User: The target is the bacterial large ribosomal subunit protein uL22: MEAKAVAKHVRISARKARLVANEVRGYGYQEAMDILKFTNKKASDMIIDLLNSAVSNAIQVNENVNPQDLFISKIYVDDGPIMKRYRPRARGRASRIRKRLSHITLVLSDKAKETEGK

The starting binder is a nanobody: EVQLQASGGGFVQPGGSLRLSCAASGYTGDFLQYGWFRQAPGKEREFVSAIRVRPLPKTYYADSVKGRFTISRDNSKNTVYLQMNSLRAEDTATYYCAPRRIATGNFRAEWFDYWGQGTQVTVSS

Modelled complex:
Amino acid sequence: MEAKAVAKHVRISARKARLVANEVRGYGYQEAMDILKFTNKKASDMIIDLLNSAVSNAIQVNENVNPQDLFISKIYVDDGPIMKRYRPRARGRASRIRKRLSHITLVLSDKAKETEGK
Amino acid sequence: EVQLQASGGGFVQPGGSLRLSCAASGYTGDFLQYGWFRQAPGKEREFVSAIRVRPLPKTYYADSVKGRFTISRDNSKNTVYLQMNSLRAEDTATYYCAPRRIATGNFRAEWFDYWGQGTQVTVSS
């Protein structure tokens, strides 16, 4: 079975998010949580929340699933839109600030190999 | 291509010891765990022990071998070992090693690949 969670418009650059995402690809739920909790980065907290959401989604699909049997089969980051903000400045001038956003997708699976049939 | 060679089997008396080796060649950089499995005639392949490569090594043992077997890995030689002490007749089997690209606490044999040739361990008087 597979269970998916998506975090859209996350306030982090795709490059920074990918650094953390790549560290947990292929790890089981508990192993990934251990890695993320010891990684003190902004993206780690975001991916922890996403991982927990994916586990909740897996349980909703099959209430008998054991989270200890789940592993991160896919995790990837897409570039999102650039958020444009205006910051007031003295003398009536406003400056623009640009915030990069990202989309993070995480897939849990309980099968390490795909079937050959397609 | 990835190749694994298990070796170190043989005949031993009950209470004896053997050390199995599993040498891996080819590209192995994306393997996260190595497992030892065994299969006696007429029985299914069963989990014996596993080692997680990173971030820190972690070892796993089947209850039937805990306290008697020790798994280890030599990073420099890309070799996994199984030290088997206090051997019993029920440990008689063909022993296999295999890697995988995931790291979990679930050791179903179908989640491992690149099964090499096994090595025979025979424990008898």

How does it sit on the target?

Model: It gathers around a target loop, Gly26, Tyr27 and Gly28. In the binder's CDR3, Ala103 forms backbone-to-backbone hydrogen bonds with both glycines, while Ile102 and Thr104 rest against target Phe71. Further along, Asn106 hydrogen-bonds to target Asp69, Trp111 lies on target Asp110 and Ala112, and Asp113 forms a salt bridge with target Lys113. Leu32 in CDR1 covers target Gly26 and Tyr27. In CDR2, Arg54 has a backbone hydrogen bond with that tyrosine, and Pro55 meets Ile35 on a target helix.

Numbering is sequential along each chain, not by an antibody scheme. All structures and binding effects here are computed, not measured.

User: Is R108T an upgrade over the starting design for binding?

Model: No, it's predicted to be a sideways move. Binder Arg108 only grazes target Asp110, and threonine makes no lasting contact, so the charge probably contributes little. The starting design remains the baseline, the design each step builds on.

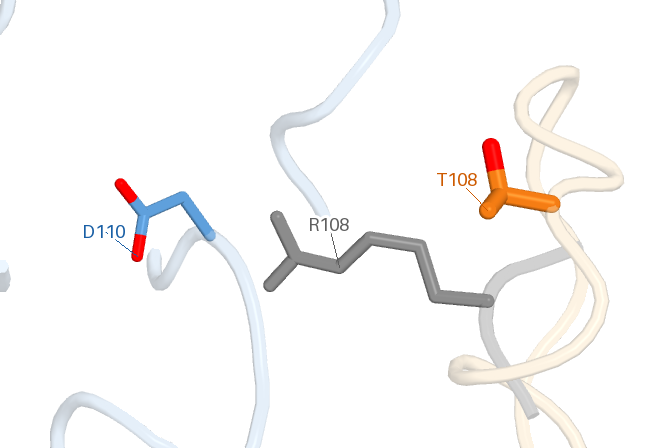
R108T beside target Asp110, with the old side chain gray, the new one orange and target residues blue. Only one of the repeated predictions is pictured each time, with dashes for its possible hydrogen bonds; the text counts only contacts that most of the models share.

User: What is the net effect on binding of R54E/T104Y?

Model: A predicted net loss. The original residues contact target Tyr27, Gly28 and Phe71, but the variant cannot be placed reliably, so there are no new contacts to show whether the charge reversal or the bulky ring is responsible.

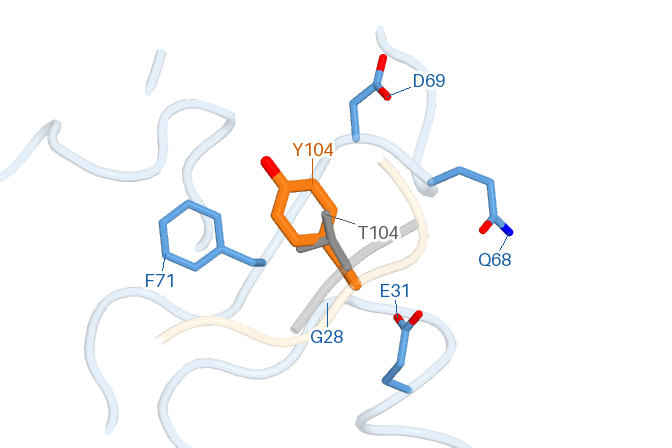
T104Y with target Gly28, Glu31, Gln68, Asp69 and Phe71.

User: Does the P55T/G105S variant bind more tightly than the baseline?

Model: Yes, more tightly in the predictions. Binder Thr55 keeps proline's contact with target Ile35 and adds a hydrogen bond to Glu23 and a backbone one with Tyr27. Where binder Gly105 only brushes target Glu31, serine bonds to it through backbone and side chain. Binder Leu56 also reaches Ile35, although Arg54 loses its bond to Tyr27 and Ile102 leaves Gly26.

Hydroxyls plausibly suit these glutamates, but neither substitution can be credited alone. Both enter the baseline.

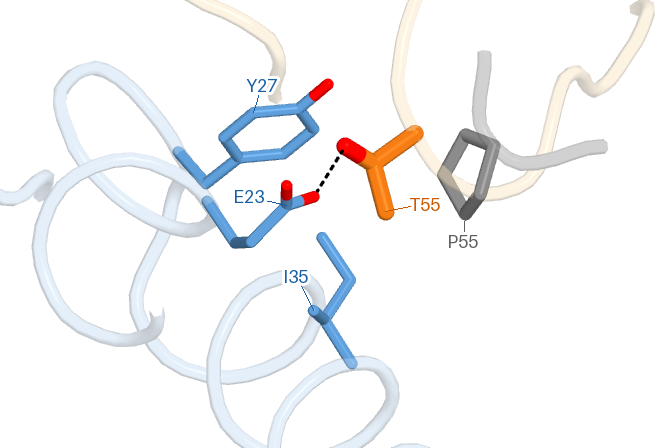
P55T with target Glu23, Tyr27 and Ile35.

User: Quick question: does I102V/N106Y make it bind better?

Model: No, it's expected to bind worse. The smaller Val102 still touches target Phe71, while Tyr106 lies against target Gln68 and Asp69 without asparagine's hydrogen bond. Either the missing bond or the reduced hydrophobic bulk at 102 could matter.

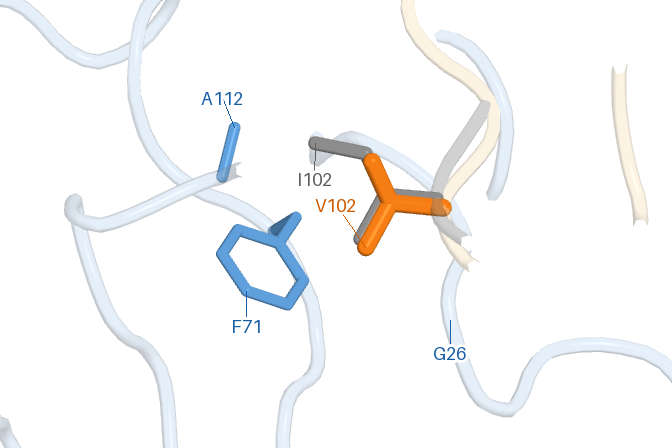
I102V with target Gly26, Phe71 and Ala112.

User: Classify the effect of K58R on affinity: enhancing, neutral or detrimental?

Model: Enhancing, as modelled. Neither lysine nor arginine holds a steady target contact from this CDR2 position at this step. Nearby, though, binder Thr55 gains a hydrogen bond to the backbone of target Glu23 and packing against Tyr27, so the benefit may be indirect. Arg58 is carried forward.

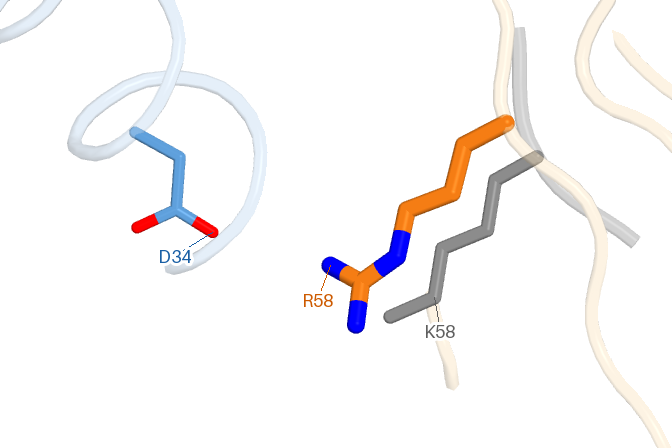
K58R with target Asp34.

User: Is I102V/A103S an upgrade over that baseline?

Model: No, it's a predicted downgrade. Val102, like isoleucine, meets target Phe71 and Ala112. Ser103 keeps alanine's loop contacts and adds a hydrogen bond to target Glu31, which binder Arg52 and Tyr60 also engage. The contacts don't explain the loss, a reminder that extra polar bonds need not help.

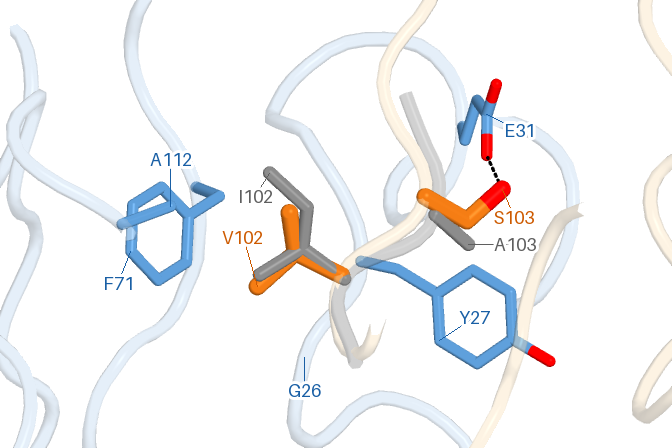
A103S and I102V with target Gly26, Tyr27, Glu31, Phe71 and Ala112.

User: What is the net effect of altering the baseline with R101K/I102V?

Model: A net loss in computed binding. Arginine and lysine at binder position 101 both just skim target Gly26. Val102 keeps target Phe71 but loses Ala112. Valine's recurrence in losing variants suggests that isoleucine's extra carbon is useful, though I102V is never tested alone.

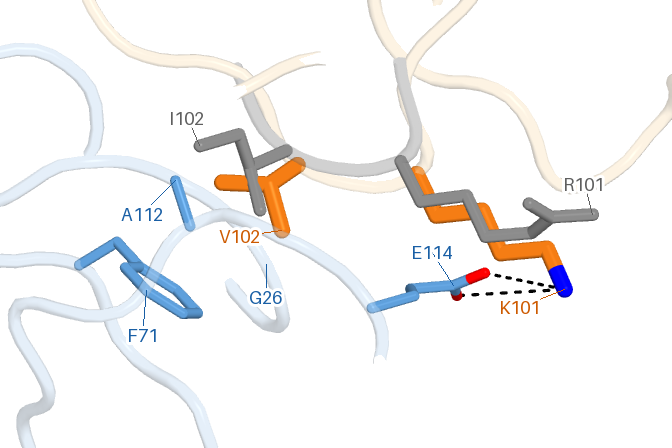
I102V and R101K with target Gly26, Phe71, Ala112 and Glu114.

User: Does A103S/T104I bind more tightly than the baseline?

Model: No, far less tightly, by prediction. Ser103 preserves the backbone bonds to the target loop. Ile104 presses on target Gly28 and Asp69, whereas threonine only brushes Gly28, Glu31 and Phe71. CDR2 even gains contacts, so the cause is unclear. Possibly this close approach to the loop tolerates little extra bulk.

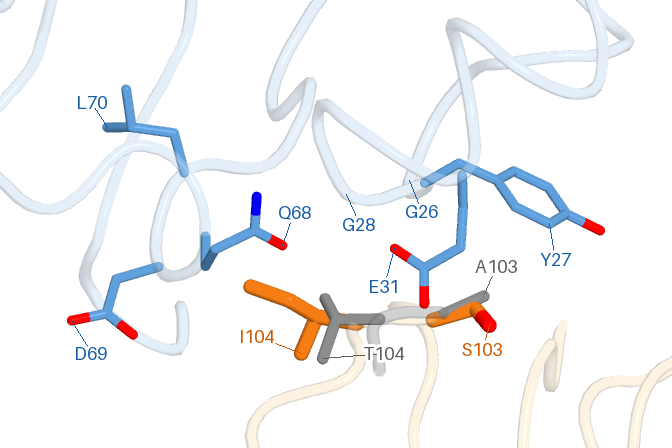
A103S and T104I with target Gly26, Tyr27, Gly28, Glu31, Gln68, Asp69 and Leu70.

User: Quick question: does R58V/D113T improve binding?

Model: No, predicted binding stays about the same, and the baseline stands. Binder position 58 has no steady contact either way. Binder Asp113 by now only grazes target Lys113, and threonine is similarly peripheral. Thr55 loses the contacts it gains with K58R, which cautions against treating them as the whole explanation for that improvement.

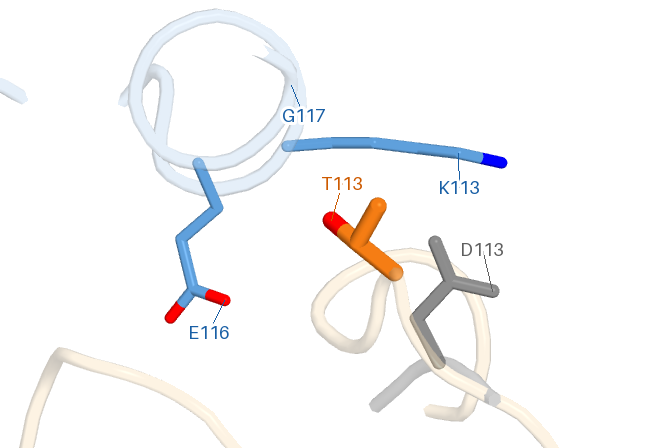
D113T with target Lys113, Glu116 and Gly117.

User: Is R52K/R58H enhancing, neutral or detrimental for affinity?

Model: Strongly detrimental, as computed. Lys52 rests on target Tyr27 as arginine does, and His58 finds no stable partner. Binder Thr55 again loses its Tyr27 packing and its bond to the target Glu23 backbone, while Leu56 and Ile102 gain packing. The same Thr55 losses occur in the neutral previous step, so they hardly explain this drop.

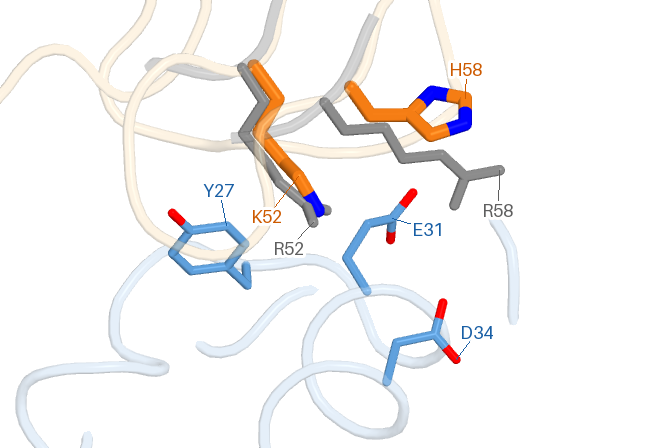
R52K and R58H with target Tyr27, Glu31 and Asp34.

User: Is L32N/R52K an upgrade?

Model: No, it's a large predicted downgrade. In the baseline, binder Leu32 and Arg52 both lie against target Tyr27, and Leu32 also covers Gly26. The variant has no dependable binding pose. A polar asparagine may cover the ring poorly, but Lys52 appears in the previous large loss too.

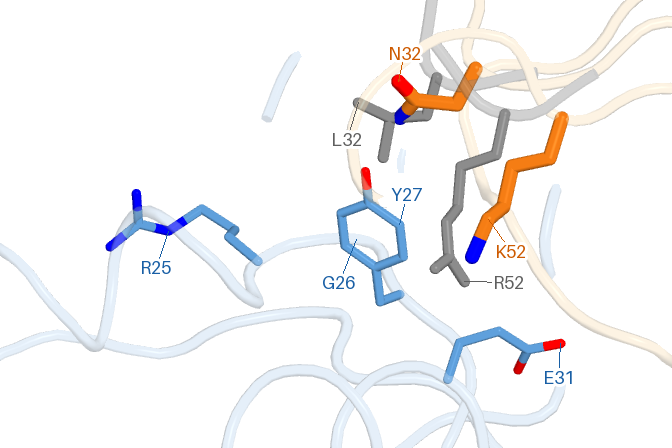
L32N and R52K with target Arg25, Gly26, Tyr27 and Glu31.

User: What is the net effect of I102L/D113R?

Model: A net loss in modelled binding. Leu102 keeps target Phe71 but exchanges Ala112 for Gly26, and binder Thr55 stops packing against target Tyr27. Arg113 trades a faint contact with target Lys113 for faint ones with Glu114 and Glu116, forming no salt bridge. Leucine and isoleucine are the same size, so branching may matter.

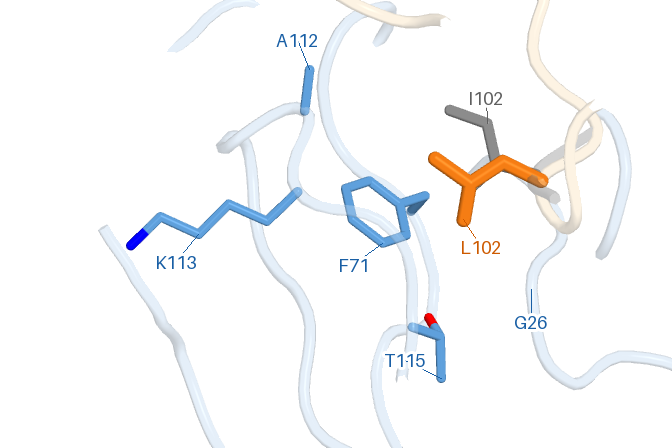
I102L with target Gly26, Phe71, Ala112, Lys113 and Thr115.

User: Does L32S/T55K bind more tightly than the baseline?

Model: No, it's predicted to bind much less tightly. Ser32 gives up leucine's hold on target Gly26 and Tyr27. Lys55 forms a salt bridge with target Glu23, but lacks threonine's hydrogen bonds to that residue and its packing against Tyr27 and Ile35. A charge pair apparently cannot replace so much close fit.

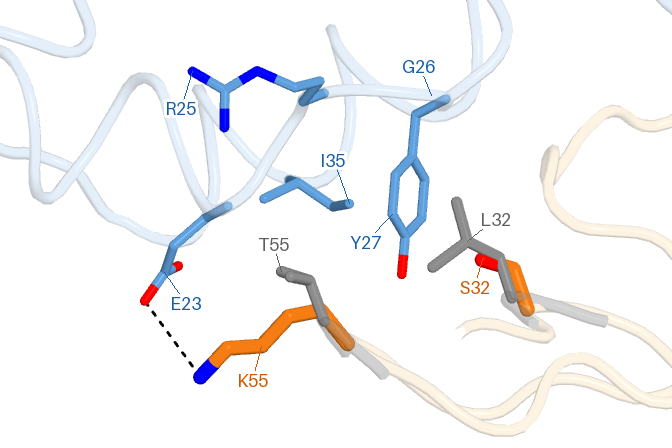
T55K and L32S with target Glu23, Arg25, Gly26, Tyr27 and Ile35.

User: Quick question: does R54F/I102M help binding?

Model: No, computed binding is far worse. Phe54, like arginine, hardly reaches target Tyr27. Met102 stays on target Phe71, but both it and binder Trp111 shift from target Ala112 to Lys111. Flexible methionine may seat CDR3 differently, though the phenylalanine could share the blame.

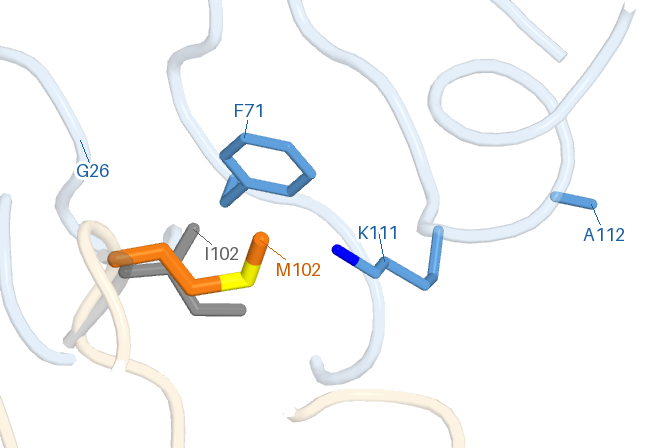
I102M with target Gly26, Phe71, Lys111 and Ala112.

User: Classify Q33E/R52M: enhancing, neutral or detrimental?

Model: Enhancing for predicted affinity. Position 33 in CDR1 has no steady target contact before or after. Met52 lies against target Glu31, whereas arginine lies against Tyr27. Binder Leu56 leaves target Phe38, gaining Glu31 packing and a backbone hydrogen bond with Tyr27, and Ile102 regains target Gly26.

An uncharged side chain at 52 may let CDR2 settle better, though its effect cannot be separated from Glu33's. Both join the baseline.

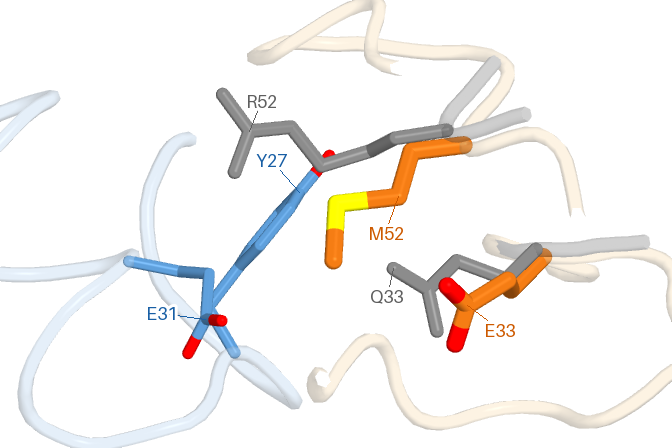
R52M and Q33E with target Tyr27 and Glu31.

User: Is M52E/S105A an upgrade over this baseline?

Model: No, it's a steep downgrade in the predictions. Glu52 leaves target Glu31, perhaps through charge repulsion, and only skims Tyr27. Ala105 keeps the backbone bond to Glu31 but has no hydroxyl to offer it. Binder Thr55 also loses its grip on target Glu23, and new packing by Arg54 apparently doesn't compensate.

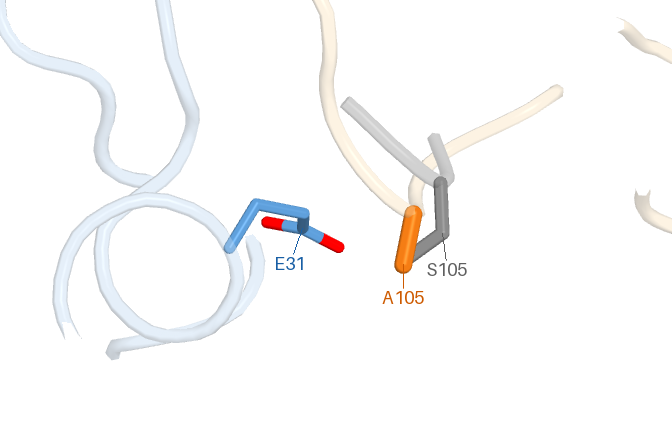
S105A with target Glu31.

User: What is the net effect of A103E/W111L?

Model: A large predicted loss in binding. Binder Ala103 normally fits against the target loop, and Trp111 spans target Asp69, Phe71, Asp110 and Ala112. The variant's placement is too uncertain to read contacts from. Crowding the loop with a charge and removing a broad aromatic surface are both plausible causes.

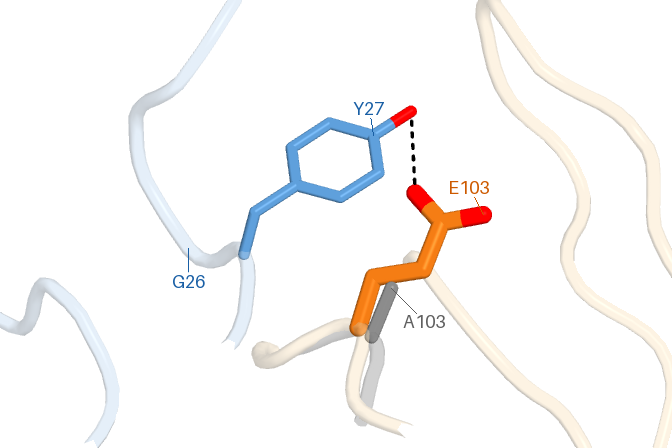
A103E with target Gly26 and Tyr27.

User: Does T55Y/L56M bind more tightly than the baseline?

Model: No, far less tightly, as modelled. Tyr55 keeps the backbone bond with target Tyr27 and still touches Glu23, but loses the Glu23 hydrogen bonds and the packing against Tyr27 and Ile35. Met56 retains target Ile35 while moving from Tyr27 and Glu31 to Asp34 and Phe38. The longer side chains seem to disturb CDR2's fit against the loop.

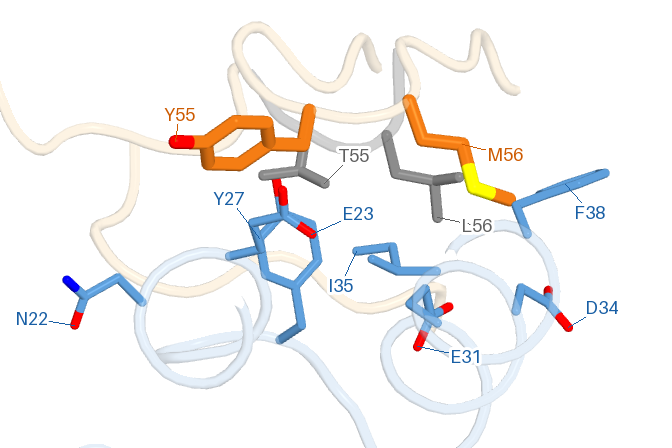
T55Y and L56M with target Asn22, Glu23, Tyr27, Glu31, Asp34, Ile35 and Phe38.

User: Which design comes out best overall?

Model: The one carrying Q33E/R52M/P55T/K58R/G105S. It is predicted to bind far better than the start, with a confidently modelled interface in which binder Arg58 now forms a salt bridge with target Asp34.

Its sequence is: EVQLQASGGGFVQPGGSLRLSCAASGYTGDFLEYGWFRQAPGKEREFVSAIMVRTLPRTYYADSVKGRFTISRDNSKNTVYLQMNSLRAEDTATYYCAPRRIATSNFRAEWFDYWGQGTQVTVSS

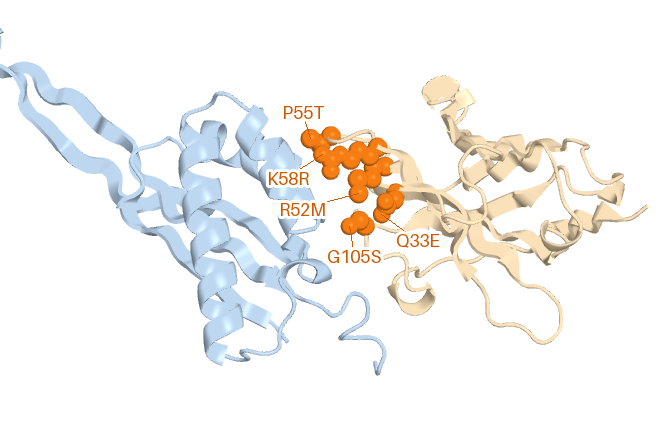
The whole final complex, with the target pale blue, the binder pale orange and side chains that differ from the start as orange spheres.

User: So what does this target want from a binder?

Model: The predictions favor a close fit around the target's Gly26 to Gly28 loop. On the binder, that means a small Ala103 bonding through its backbone, a modest Thr104 beside it, and hydrophobic Leu32 and Leu56 against target Tyr27. Branched Ile102 and aromatic Trp111 cover target Phe71.

Around that core, they favor short hydrogen-bonding side chains facing the target's acids: Thr55 for Glu23, Ser105 for Glu31 and Asn106 for Asp69. Uncharged Met52, together with Glu33, is preferred, as is arginine over lysine at 58. Binder position 108, and perhaps 113, appears more tolerant.

They disfavor variants with polar residues at binder position 32, lysine or glutamate at 52, long side chains at 55, replacements for Ile102, or extra bulk at 103 and 104. Most of these substitutions come in pairs, so each position's preference remains an inference.